# Side-chain substitutions in a minibinder against the PqqA binding protein

The site on the PqqA binding protein from Pseudomonadota poses a problem of mixed chemistry. Its strands and loops place nonpolar side chains right beside acidic and basic ones. Covering a nonpolar surface is generally favorable, but stripping water from a neighboring charge is costly unless that charge finds a partner.

Target sequence: MMASRNISVSETSRPQLPRHTKLKFDETRQVWVILAPERVLAPDDIAVEVLQLCDGMRSVAAMVDQLAEKYAAPREAIATDVIAMLQDLADKGFLTEARESTA

Starting minibinder, 93 residues: SKYKIKKENIPDDTFMENDDMKLLIFFIKVDKSVSEEEVKKDIKKVDKDLWAQILRGNGKAVMELGISSSEILDYSEDEVRELLLDYVEEIFN

All structures and binding effects described here are computed predictions, and none is an experimental measurement. Each mutant is made from the working design, the best one so far, and compared with it.

## 1. F27I

Binder Phe27, on the second strand, lies against target Lys24 and Leu35. When F27I is introduced into the working design, predicted binding is greatly weakened. The mutant cannot be placed reliably on the target, so its contacts are unknown. A flat ring probably covers the leucine and the lysine's hydrocarbon stem in a way that the shorter, branched isoleucine cannot. Phe27 stays.

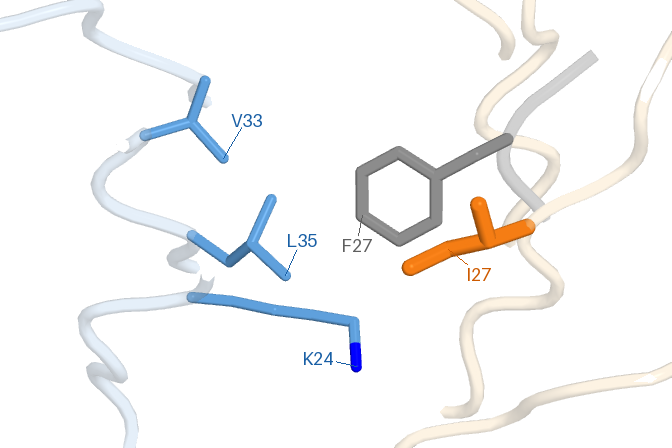
F27I, with the old side chain in gray, the new one in orange, and target Lys24, Val33 and Leu35 in blue. In every panel, a dashed line is a polar contact in that particular model; the text goes by what most predictions agree on, which may be fewer bonds.

## 2. I25W

Binder Ile25, on the same strand, touches target Leu35. Under I25W, the modelled affinity moves sharply downward. No dependable binding geometry emerges. The likely difficulty is size, since an indole in place of isoleucine could hold the surrounding surfaces apart. The substitution is dropped.

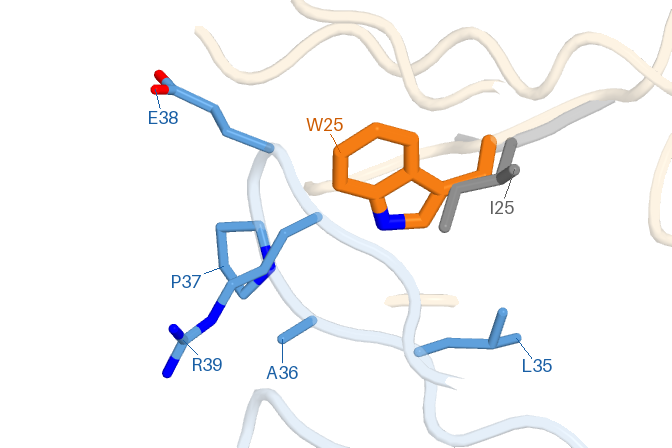
I25W, overlaid on the earlier design's pose, with target Leu35, Ala36, Pro37, Glu38 and Arg39.

## 3. L55Q

Binder Leu55, on the third strand, rests against target Arg29 and Val40, and its backbone hydrogen-bonds to that arginine. Incorporating L55Q is expected to reduce affinity severely. The resulting complex is too uncertain to interpret. Neutral, polar glutamine may give up leucine's nonpolar contact without gaining a strong interaction in return. Leu55 is kept.

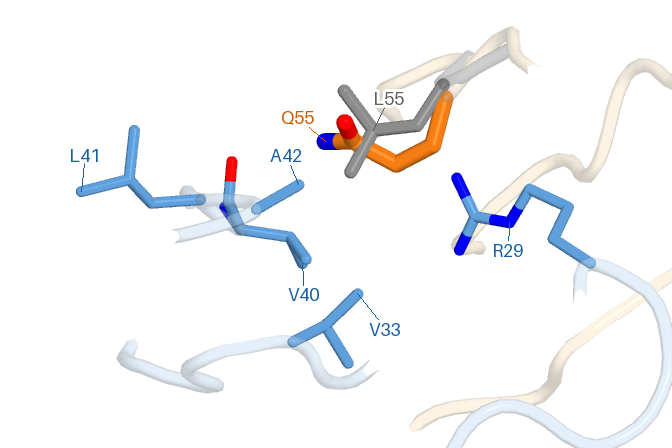
L55Q, superimposed on the earlier design's pose, near target Arg29, Val33 and Val40.

## 4. D13N

Binder Asp13, on the first strand, only grazes target Lys24. The predicted interface for D13N is likely worse than that of the working design. The mutant's placement is unresolved, and so marginal a contact does not explain the result. Losing a negative charge near the lysine is one possible cause. Asp13 remains.

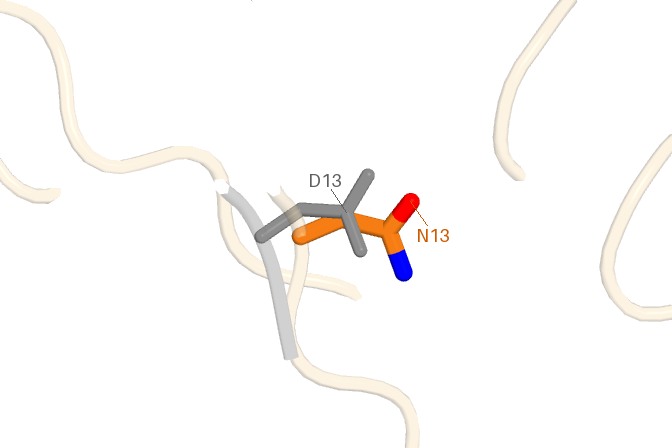
D13N, overlaid on the earlier design's pose, with no target residue close enough to draw.

## 5. T14I

Binder Thr14, also on the first strand, hydrogen-bonds to target Lys24 and touches target Leu35. With T14I in the working design, computed binding is much weaker. The mutant has no well-defined position on the target. Isoleucine keeps threonine's branching but replaces its hydroxyl with a larger, nonpolar group, so either lost polarity or added bulk could be responsible. Thr14 stays.

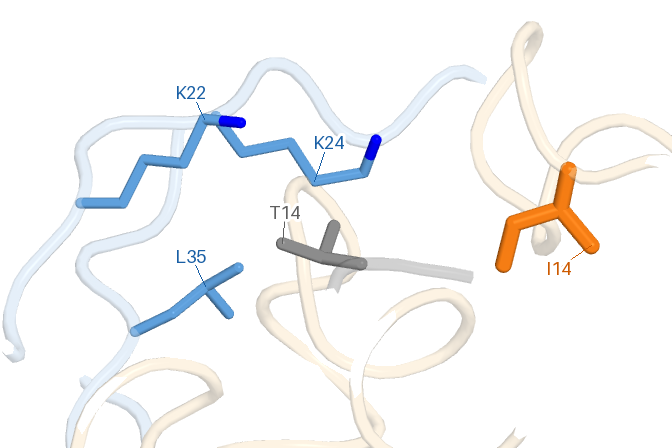
T14I, set onto the earlier design's pose, beside target Lys22, Lys24 and Leu35.

## 6. I25Y

This mutant puts a phenol ring in place of binder Ile25, which contacts target Leu35. Under I25Y, predicted affinity falls steeply. The new contacts cannot be assigned with confidence. Tyrosine and tryptophan fare alike despite their different polar groups, which suggests too little room here for a large ring. The starting sequence remains the working design.

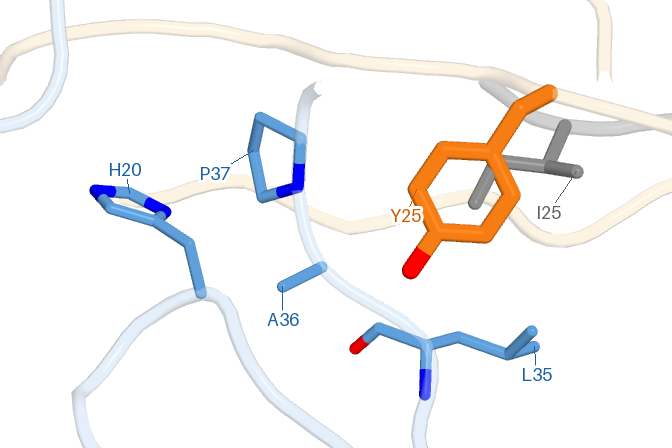
I25Y with target His20, Leu35, Ala36 and Pro37.

## 7. P11T, N18S and I25V

On the binder's first strand, Pro11 brushes target Thr28, and Asn18 lightly touches target Arg19 and His20. On the second, Ile25 meets target Leu35. Incorporating P11T, N18S and I25V together is predicted to boost affinity, and all three are carried forward.

The new side chains make little contact themselves. Binder Thr11 skims target Thr28, binder Ser18 skims target His20, and binder Val25 has no persistent partner. Elsewhere, the backbone of binder Asp13 gains a hydrogen bond to target Lys24, and binder Phe27 reaches target Asp26, while binder Leu55 loses its backbone bond to target Arg29. Removing a proline and trimming side chains may let the strands settle differently, but no single substitution can be credited.

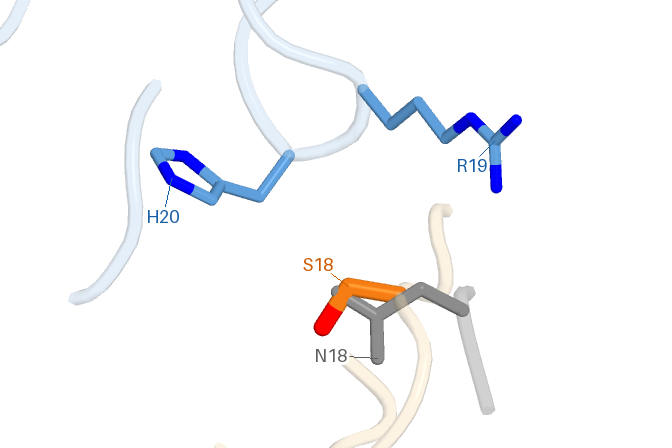
N18S beside target Arg19 and His20.

## 8. F27R

Binder Phe27 now lies against target Lys24, Asp26, Val33 and Leu35. The modelled interface for F27R is likely far worse than that of the working design. No trustworthy complex is obtained. Arginine could in principle pair with the aspartate, but it also brings positive charge toward the lysine and the nonpolar side chains. Together with F27I, this suggests a need for a broad, uncharged ring. Phe27 is retained.

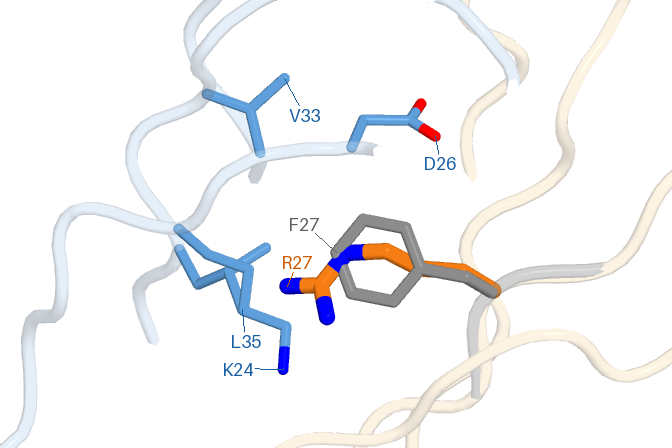
F27R, overlaid on the earlier design's pose, among target Lys24, Asp26, Val33 and Leu35.

## 9. S68F

Binder Ser68, on the fourth strand, makes only glancing contact with target Pro37 and Glu38. When S68F is introduced, predicted binding is left essentially unchanged. The new ring rests against target His20, Pro37 and Glu38. However, binder Met21 and Leu23 lose contact with target Pro37, and binder Trp51 with target Val40. The ring appears to trade existing packing for its own, and it is not adopted.

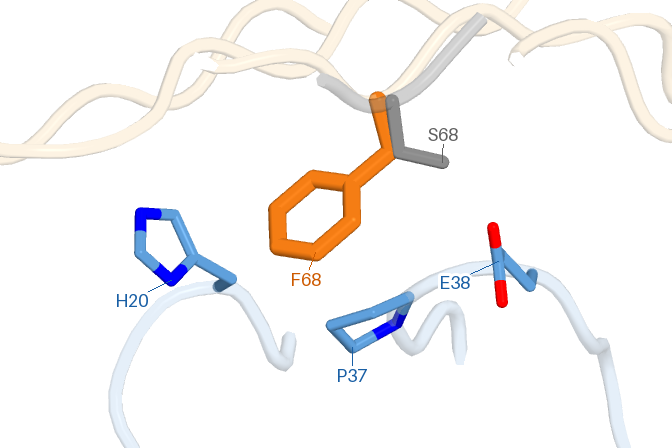
S68F with target His20, Pro37 and Glu38.

## 10. L23V

Binder Leu23, on the second strand, sits against Pro37 in a target loop. Under L23V, the computed affinity moves upward. Valine keeps the proline contact and no other contact changes, so the contacts alone do not explain the gain. Valine generally favors strand conformations, and its shorter side chain may fit the loop more easily. L23V joins the working design.

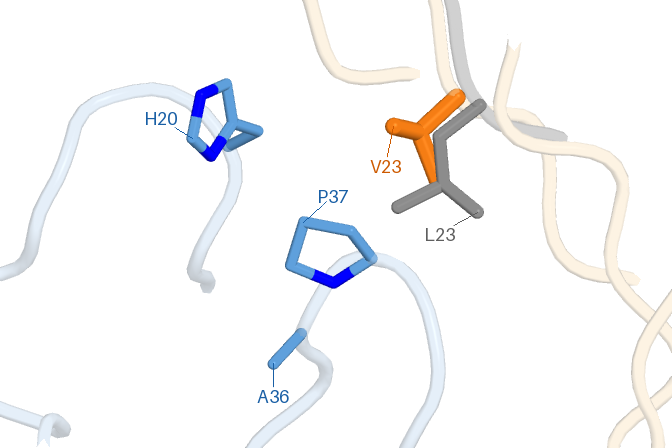
L23V near target His20, Ala36 and Pro37.

## 11. Q53L

Binder Gln53, on the third strand, lies against target Val40 and hydrogen-bonds to its backbone. Incorporating Q53L is expected to reduce affinity. Leucine touches target Glu38, Arg39 and Val40, but its side chain cannot form that bond. Binder Met21, Phe27 and Trp51 also lose contact with target Pro37, Val33 and Arg39, respectively. The added nonpolar surface probably fails to repay these losses and the cost of an unpaired backbone group. Gln53 stays.

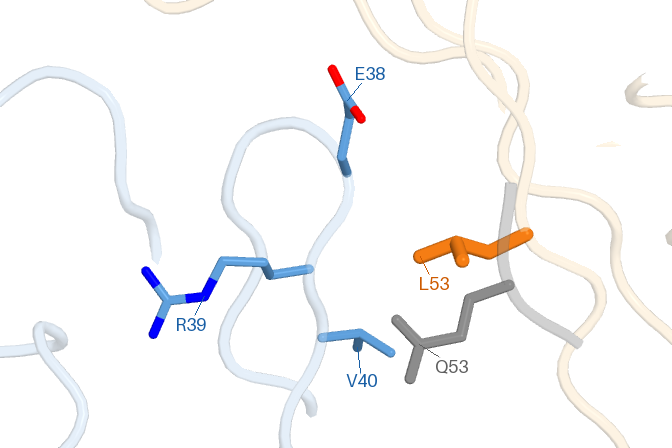
Q53L beside target Glu38, Arg39 and Val40.

## 12. E64Y

Binder Glu64, on the fourth strand, forms a salt bridge with target Arg29, touches target Val40 and sits near the like charge of target Asp26. The predicted interface for E64Y is likely better than that of the working design.

Tyrosine hydrogen-bonds to target Asp26 and Arg29 while lying against target Val33 and Val40. It plausibly relieves the repulsion and suits both sides of this patch's chemistry: the hydroxyl can donate and accept hydrogen bonds, and the ring covers the valines. E64Y is carried forward.

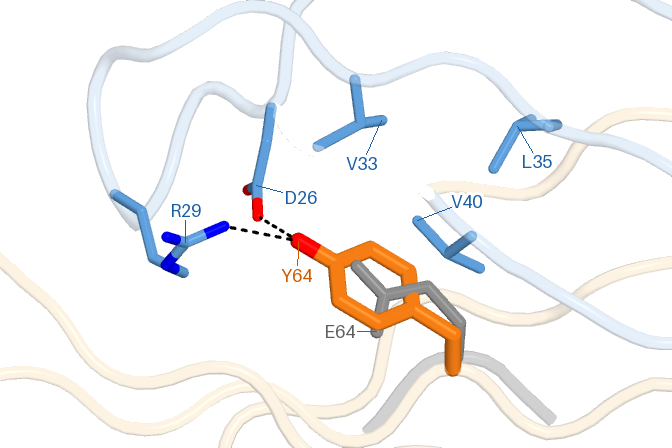
E64Y among target Asp26, Arg29, Val33, Leu35 and Val40.

## 13. L55D

In the working design, binder Leu55 contacts target Val40. When L55D is introduced, modelled binding stays about the same. Aspartate leaves the valine and forms a salt bridge with target Arg29. Binder Asn58 moves its hydrogen bond from the backbone of target Arg29 to that of target Thr28 and leans against the arginine. Binder Thr14 gains contact with target Lys22, while binder Tyr64 loses target Val33.

The charge pair may repay the lost packing as neutral glutamine could not, although L55Q belongs to an earlier background. Leu55 is kept.

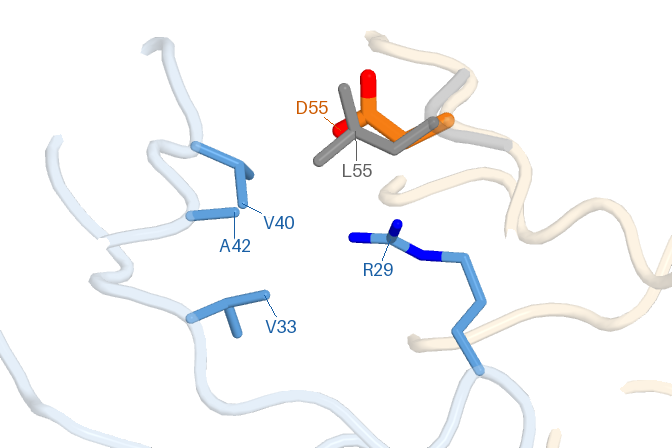
L55D with target Arg29, Val33, Val40 and Ala42.

## 14. R56A

Binder Arg56, on the third strand, scarcely reaches target Arg29. Under R56A, predicted affinity hardly moves. Alanine has the same faint contact, which suggests that the long, charged side chain adds little to the interface. The working design is unchanged.

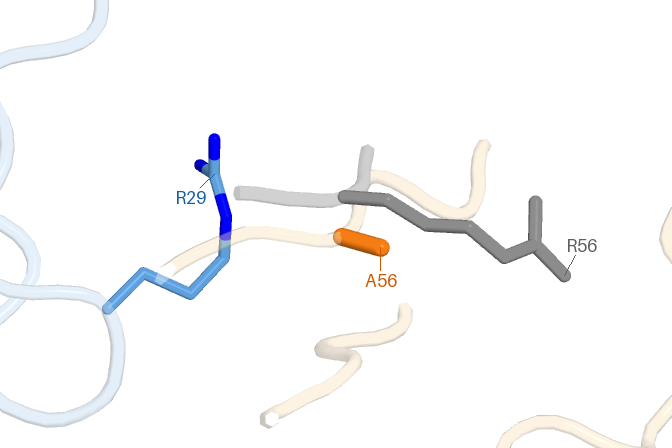
R56A near target Arg29.

## 15. D19Q

Binder Asp19, in a loop, forms a salt bridge with target Arg19. Incorporating D19Q is not expected to alter affinity appreciably. Glutamine finds no lasting partner. Binder Thr14 gains contact with target Lys22, and binder Leu55 loses target Val40. The bridge may be worth little because water competes for both charges. Asp19 remains.

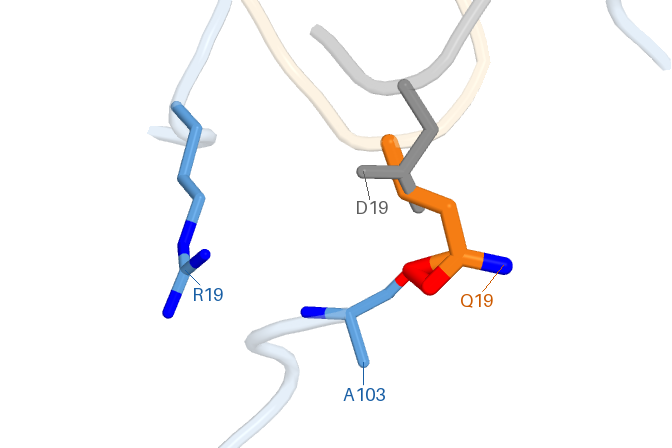
D19Q with target Arg19 and Ala103.

## 16. D12P, D19M and K60R

Binder Asp12, on the first strand, and Asp19, in a loop, form salt bridges with target Lys24 and Arg19, respectively. Binder Lys60, on the fourth strand, touches target Thr28. The computed interface for D12P, D19M and K60R together is likely far worse than that of the working design.

Binder Arg60 keeps the threonine contact, but neither Pro12 nor Met19 engages the target consistently. D12P is a plausible cause, since proline removes a charge pair and can distort a strand, whereas D19Q suggests that the other bridge is dispensable. None of the three is tested alone, however, and none is kept.

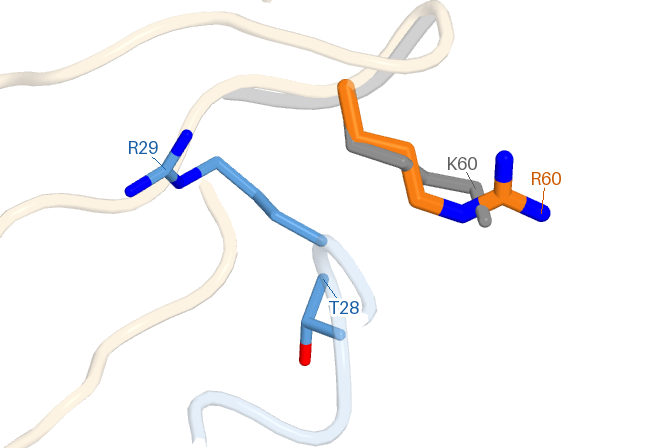
K60R beside target Thr28 and Arg29.

## The resulting design and the target's preferences

The best design overall is mutant 12, which carries P11T, N18S, L23V, I25V and E64Y. It is predicted to bind far better than the starting design, and its interface is modelled with confidence.

Final sequence: SKYKIKKENITDDTFMESDDMKVLVFFIKVDKSVSEEEVKKDIKKVDKDLWAQILRGNGKAVMYLGISSSEILDYSEDEVRELLLDYVEEIFN

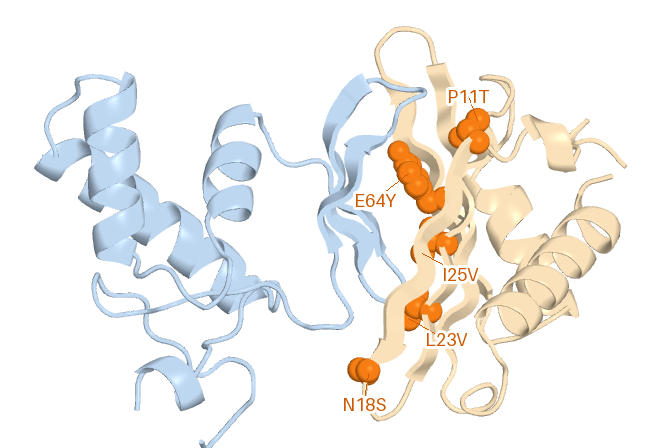
The whole final complex, with the target in pale blue, the binder in pale orange and the side chains that differ from the start as orange spheres.

The predictions favor aromatic rings where the target mixes charged and nonpolar groups: binder Phe27 against target Lys24, Asp26 and Leu35, and binder Tyr64 linking target Asp26 and Arg29 while covering target Val33 and Val40. They favor compact side chains at binder positions 23 and 25, with valine at 25 supported only as part of a combination.

Polar residues are preferred at binder Gln53, which bonds to the backbone of target Val40, and at binder Asp13 and Thr14. Binder Asp12, paired with target Lys24, is probably worth keeping too. Binder position 55 accepts either leucine against target Val40 or aspartate against target Arg29. Binder Met16, Met21, Trp51 and Val62 supply further packing, though no mutant tests them.

The predictions argue against large rings at binder position 25, isoleucine or arginine at 27, aliphatic replacements at 14 and 53, and glutamine at 55. They are largely indifferent to S68F, R56A and D19Q, so an added contact or salt bridge is best judged together with what shifts around it.